# Mutating a minibinder against a Bacillales kinase

The target was a kinase from Bacillales, possibly a single domain of it: MNWNPGDIVRVAQRTGEYIAEVLEIHDSKLLVKVLAVTKFPTQGDLHSSYEVDVPLFHQRPALSYMEKFMTPVQGLIRYNGAIPDYKESVRQAMEREMEKLSKMAAWAERCLVELEKMHKEAFTNTK

The starting minibinder: GRIMTFEELYKAAEEIYIKLKNGEIDKEQFLDIKFDILMGFDDDDEPNFTEDLLDQVYMEATQ

Backbone model:
């Protein structure tokens, strides 16, 4: 797949996903600029950096509108749709991430309840 | 590129914070500085930490 300046792509950067415009072609990498957010970056679970205990590390924002970054050409998908408004795309991506996290929390709470029942049956029952 | 030490990184972050608070640089200029730092001085592990630090500096300086 040959890329050209002005092409619009879907691209991941760390745990976030974006719609971006190709600015420059550099062999195996592209310089792109952010136009919209399609997946808000994952919060929490930074245990790969687990000794960072500073207040500055508690939030991870999405890349900013027009922010530039280099990305490998592998895994890029051509985007042919309408380009969403950036601010609205951030709101929607955040809301989807919040909804996902709420469902995960509810699931985890249900799992804990069942495990507590099993533990109580196994270790506090005299039979 | 060369790898920044944590001391060099935190000194740069402090300077960026001050410039943002003083209005010496705007968001577009901050993003250019962030890009240059990430491209010039990082390896695979440090780009993630460095990016998080710079983003937090921006958020705190402008909020």
């Amino acid at each position: 797949m040959n890329w050209n300046p002005g092409d619009i792509v879907r691209v991941a950067q760390r745990t976030g996903e974006y719609i971006a415009e190709v600015l420059e072609i550099h062999d195996s990498k592209l310089l792109v600029k952010v136009l919209a957010v399609t997946k808000f970056p994952t919060q929490g679970d930074l245990h790969s950096s687990y000794e960072v205990d500073v207040p500055l590390f508690h939030q991870r924002p999405a890349l900013s509108y027009m922010e530039k970054f280099m990305t490998p050409v592998q895994g890029l998908i051509r985007y042919n749709g309408a380009i969403p408004d950036y601010k609205e795309s951030v709101r929607q991506a955040m809301e989807r991430e919040m909804e996902k996290l709420s469902k995960m929390a509810a699931w985890a709470e249900r799992c804990l309840v069942e495990l507590e029942k099993m533990h109580k049956e196994a270790f506090t029952n005299t039979k | 590129g060369r790898i920044m030490t944590f001391e060099e990184l935190y000194k740069a972050a402090e300077e960026i914070y001050i410039k943002l608070k003083n209005g010496e640089i705007d968001k577009e200029q901050f993003l250019d500085i962030k890009f240059d730092i990430l491209m010039g001085f990082d390896d695979d592990d440090e780009p993630n930490f460095t990016e998080d630090l710079l983003d937090q500096v921006y958020m705190e300086a402008t909020q």

All structures described here, and all gains, losses and ties in binding, were computed rather than measured.

## Design 1: L31R and Q56Y

One would expect the L31R/Q56Y variant to bind more weakly than the starting design. Binder L31, on helix 2, had rested against target S64 and E67, and binder Q56, on helix 3, against target L56. The variant could not be placed reliably, so neither the new charge nor the bulky ring could be singled out. Both were dropped.

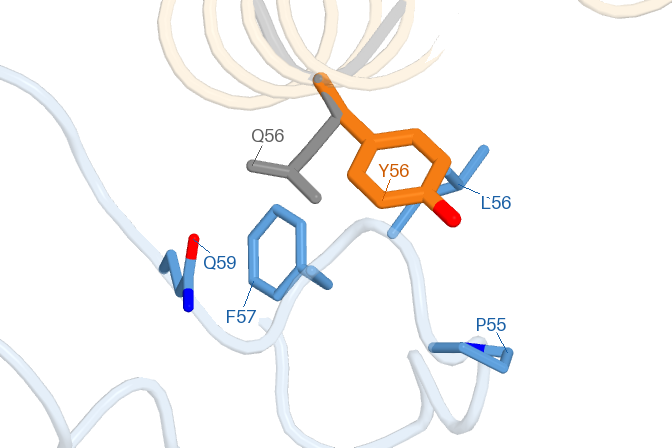
Q56Y laid onto the earlier pose, with the old side chain gray, the new one orange and target P55, L56, F57 and Q59 blue. In every panel, a dashed line is a polar contact in that particular model; the text counts only contacts that most of the models share.

## Design 2: L31I and N48E

Against the starting design, the L31I/N48E variant lost on predicted affinity. Binder N48, on helix 3, had lain against target R14 and hydrogen-bonded to it, partly through backbone. Glutamate might seem a natural partner for arginine, but it is longer than asparagine, while isoleucine moved the branch point of the side chain beside target S64 and E67. Either could have spoiled the fit; no convincing pose emerged, and neither was kept.

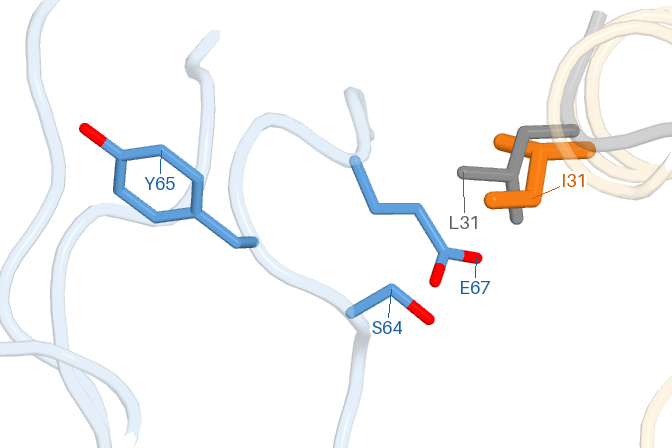
L31I beside target S64, Y65 and E67.

## Design 3: N48L and E51N

Taken as a pair, N48L and E51N appeared to disfavor binding in the prediction. Binder E51 had made a hydrogen bond to target Q13 and a salt bridge to R14, while lying near the like-charged E67. The variant had no dependable pose. Leucine at 48 has no side-chain hydrogen bonding to offer R14, and asparagine at 51 may have been too short for Q13. The starting design stayed in place.

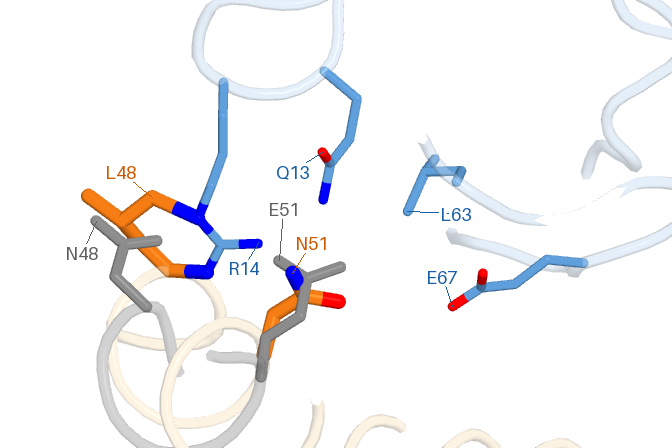
E51N and N48L with target Q13, R14, L63 and E67.

## Design 4: F35D and D52S

Predicted affinity after F35D and D52S was about unchanged, but the binder sat differently. Binder F35 had nestled among target L31, K68, F69 and M70, and binder D52 had formed salt bridges with target R14 and R60 and touched F57. Now D35 had no steady partner and S52 lay against target I77. Because this tie compared different arrangements, it did not show that either residue was dispensable in the original one. The pair was not adopted.

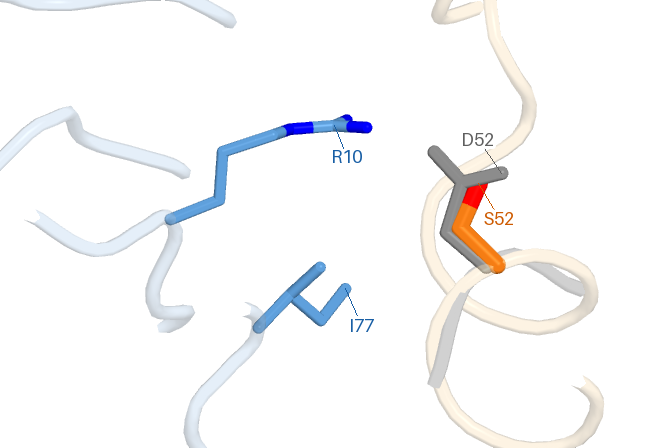
D52S with target R10 and I77, the old binder laid onto the new pose.

## Design 5: I3L and E51Q

The modelled outcome of I3L and E51Q was a large improvement in binding. Binder position 3, in a loop, had no lasting target contact before or after. Binder Q51 kept the hydrogen bond to target Q13, gave up the salt bridge to R14, and no longer held a negative charge near E67. The likeliest reading was that glutamine relieved repulsion while preserving glutamate's reach, though a contribution from I3L could not be excluded. This became the best design so far, and both mutations were carried forward.

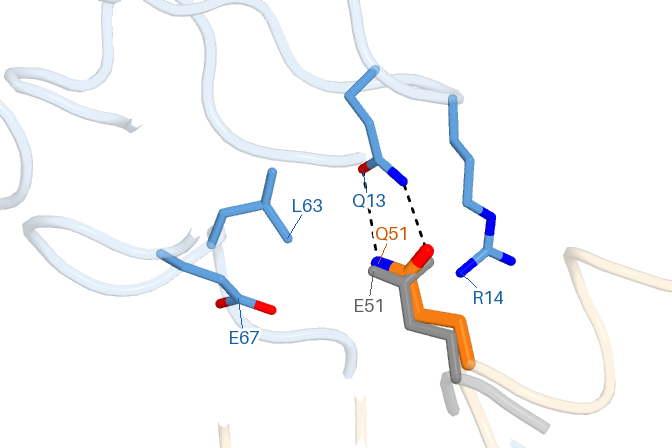
E51Q among target Q13, R14, L63 and E67.

## Design 6: P47Q

One would expect the P47Q variant to bind more tightly than the best design so far. Neither side chain engaged the target consistently, so the contacts did not explain the gain. Proline restricts the backbone, and replacing it early in helix 3 may have helped position the neighboring binder N48. P47Q was kept.

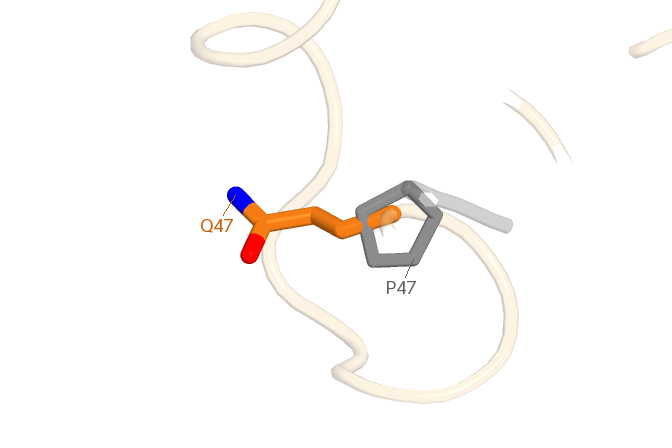
P47Q, with no target residue near enough to draw.

## Design 7: D55Y and Q56I

Against the best design so far, the D55Y/Q56I variant lost heavily on computed affinity. Binder D55 had leaned on target P61, and binder Q56 on target L56. More hydrophobic side chains might seem suited to such partners, yet no reliable complex was found. Tyrosine may have been too large, or the β-branched isoleucine awkward in helix 3. Both were discarded.

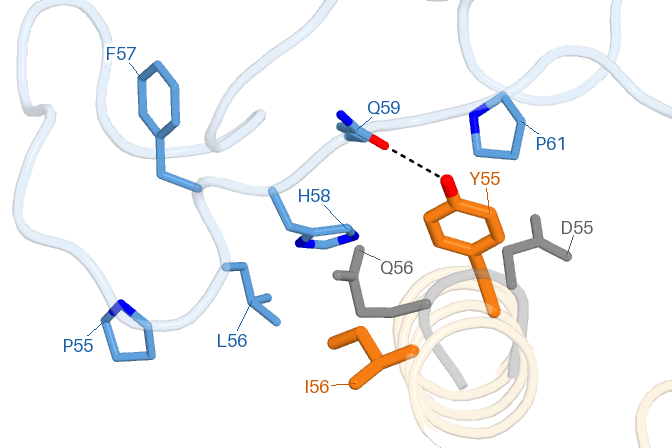
D55Y and Q56I facing target P55, L56, F57, H58, Q59 and P61.

## Design 8: F49I

Taken on its own, F49I appeared neutral for predicted binding. Binder F49 had touched target V52 in the starting complex, but had no persistent contact in the best design so far, and isoleucine made none either. The aromatic ring therefore seemed to contribute little to this interface. With nothing gained, F49 stayed.

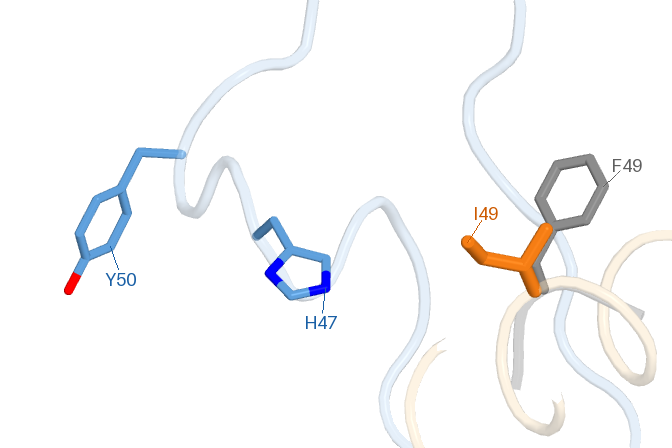
F49I with target H47 and Y50.

## Design 9: L31R and D52Q

Computed affinity after L31R and D52Q was sharply reduced, and the binder's placement became uncertain. A neutral glutamine could not reproduce the salt bridges from binder D52 to target R14 and R60, which offered one explanation. But arginine also replaced the compact leucine lying against target S64 and E67, as it had in design 1, so the cost could not be apportioned. Neither mutation was retained.

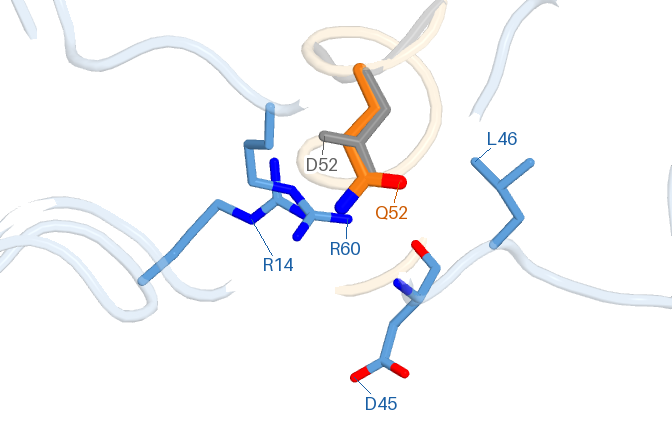
D52Q laid onto the earlier pose, with target R14, D45, L46 and R60.

## Design 10: K34T

The predicted outcome of K34T was a large loss of binding. Binder K34, on helix 2, had lain along target E67 and formed a salt bridge with it. Threonine is short, uncharged and less comfortable in a helix, and the variant had no trustworthy pose. As this mutation came alone, the loss belonged to position 34, probably through the missing ion pair. The lysine stayed.

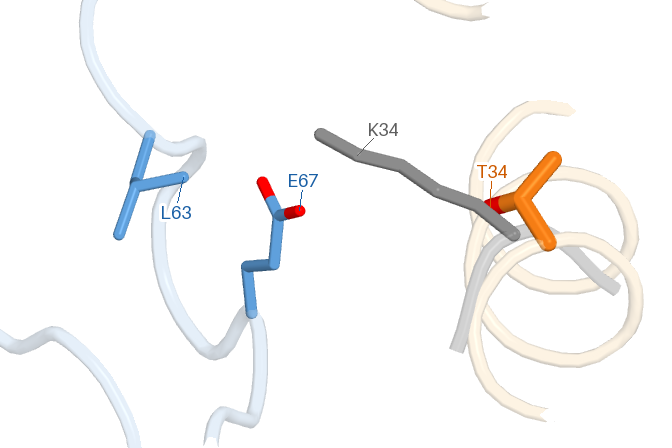
K34T laid onto the earlier pose, beside target L63 and E67.

## Design 11: F35L and L53A

One would expect the F35L/L53A variant to bind more weakly than the best design so far. The ring of binder F35 had spanned target L31, K68 and M70, all on strands, whereas leucine reached only K68. Binder D52 picked up a contact with target F57, evidently too little to compensate. The smaller hydrophobic footprint was the natural suspect, although L53A, with no steady target contact before or after, could have loosened the binder's own packing. The pair was dropped.

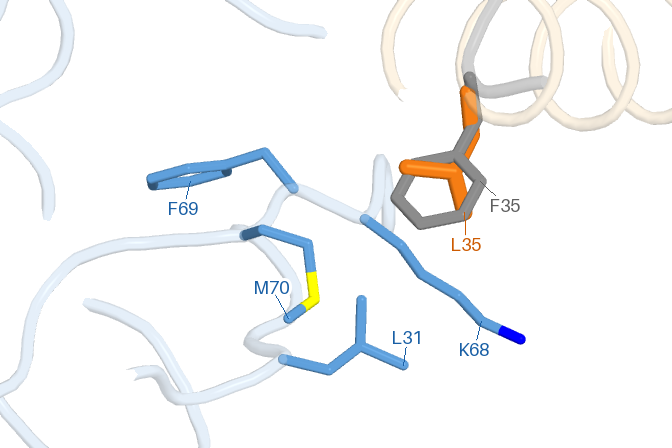
F35L with target L31, K68, F69 and M70.

## Design 12: F49Y and Q51T

Against the best design so far, the F49Y/Q51T variant lost by a wide margin on modelled affinity. Binder position 49 remained without a regular partner. At 51, the hydrogen bond to target Q13 disappeared, and threonine merely grazed R14. F49Y was not tested separately, but the contacts suggested that being neutral and polar was insufficient at 51: the side chain also needed length, consistent with the asparagine of design 3. Neither mutation went forward.

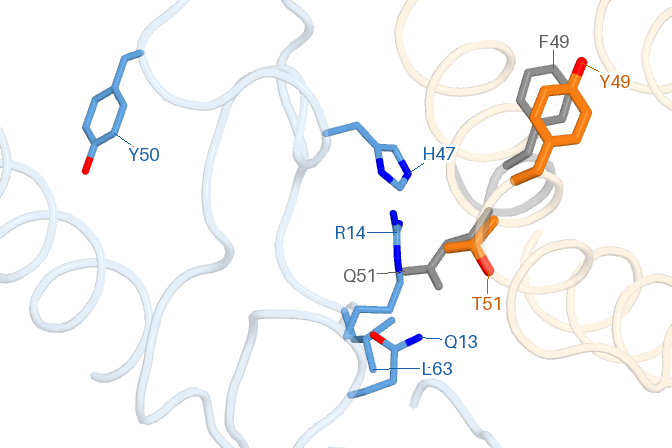
Q51T and F49Y with target Q13, R14, H47, Y50 and L63.

## Design 13: F6M and E60D

Taken together, F6M and E60D appeared binding-neutral in the calculation. Binder positions 6, on helix 1, and 60, on helix 3, made no sustained contact with the target in either form. The mutations also preserved hydrophobic and acidic character, respectively, which plausibly explained the tie. The best design so far was left as it was.

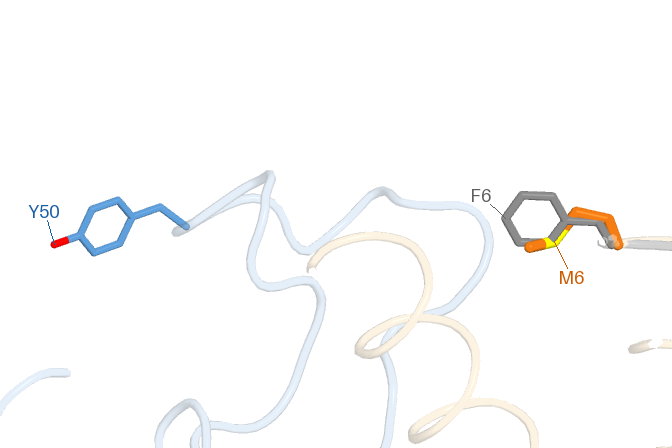
F6M with target Y50.

## Design 14: K34H

Predicted affinity after K34H was greatly reduced. Binder K34's packing and salt bridge with target E67 were again at stake, and again no credible pose emerged. Histidine is shorter and stiffer than lysine and mostly uncharged at neutral pH. Together with K34T, this suggested that E67 was best met by a full positive charge on a long, flexible side chain. K34H was rejected.

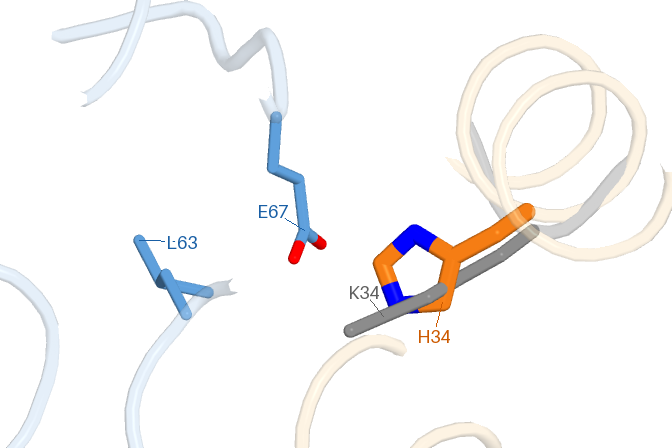
K34H beside target L63 and E67.

## Design 15: L38M and E46D

The computed outcome of L38M and E46D was an improvement in binding. Neither binder position held a steady target contact before or after. Elsewhere, binder Q51 gained a hydrogen bond to target R14, while binder M39 lost its packing against target M70. A small adjustment in how the helices sat may have been responsible, but the contacts could not tie it to either mutation. Both were carried forward.

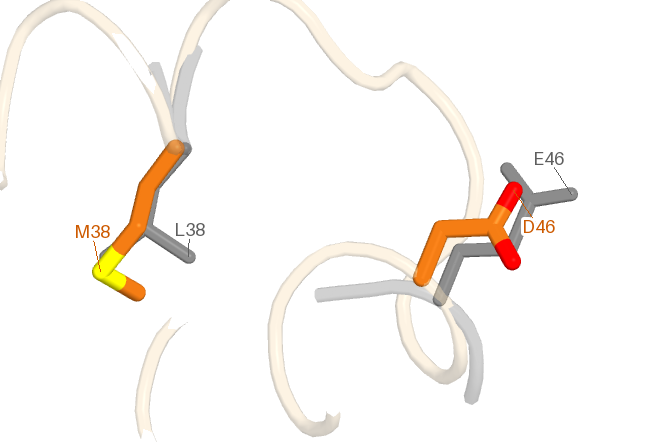
L38M and E46D, with no target residue close enough to show.

## Design 16: L31K

One would expect the L31K variant to bind far more weakly than the best design so far. Binder L31 had packed against target S64 and E67. Lysine still touched E67 and even added a hydrogen bond to the backbone of target Y65, but the packing on S64 went, as did a hydrogen bond from binder K27 to S64. The new polar contact apparently could not repay the lost fit around that serine, or perhaps the cost of partly burying a charge. The leucine stayed.

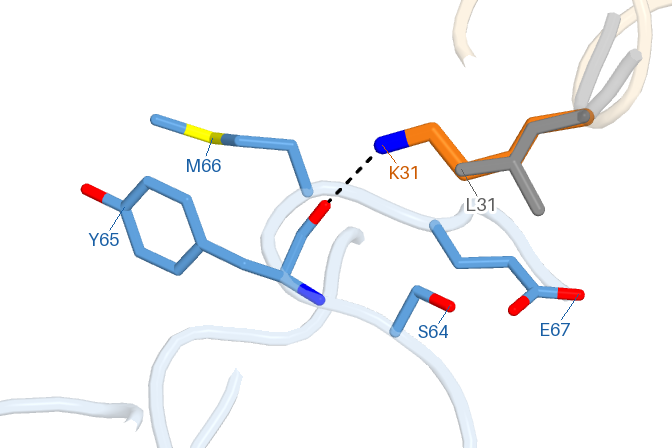
L31K with target S64, Y65, M66 and E67.

## The final design and what the target favored

The best overall was design 15, which carried I3L, L38M, E46D, P47Q and E51Q: GRLMTFEELYKAAEEIYIKLKNGEIDKEQFLDIKFDIMMGFDDDDDQNFTQDLLDQVYMEATQ

It was predicted to bind far better than the starting design, and its interface was modelled with confidence.

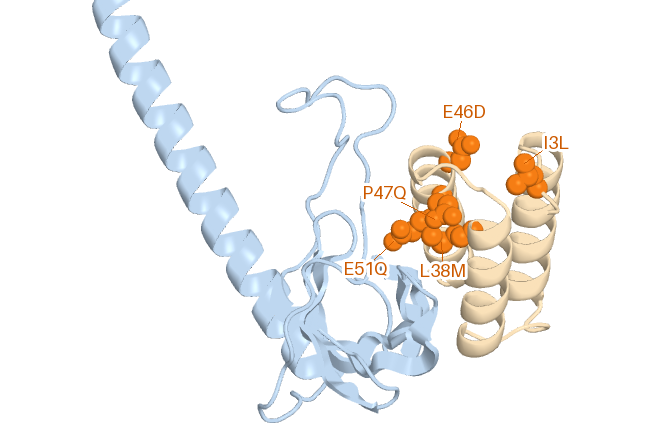
The final complex, with the target pale blue, the binder pale orange and side chains that differ from the start as orange spheres.

On binder helix 2, the predictions favored a leucine at 31 against target S64 and E67, a lysine at 34 paired with E67, and an aromatic ring at 35 covering target L31, K68, F69 and M70. Binder K27 added a hydrogen bond to target S64.

On helix 3, they favored a polar network around target R14: asparagine at 48, a long neutral amide at 51 reaching both Q13 and R14, and aspartate at 52 bridging R14 and R60. Binder D55 and M59 completed the surface against target P61. The preferences at 35, 48, 51, 52 and 55 rested on paired mutations and were less certain than those at 31 and 34.

The predictions argued against a positive charge at 31, a shorter neutral residue at 34 and, more tentatively, an acidic or short residue at 51 or bulkier hydrophobic residues at 55 and 56 together. They also rewarded some mutations without direct target contact, at 47 and jointly at 38 and 46, with the main anchoring side chains left in place.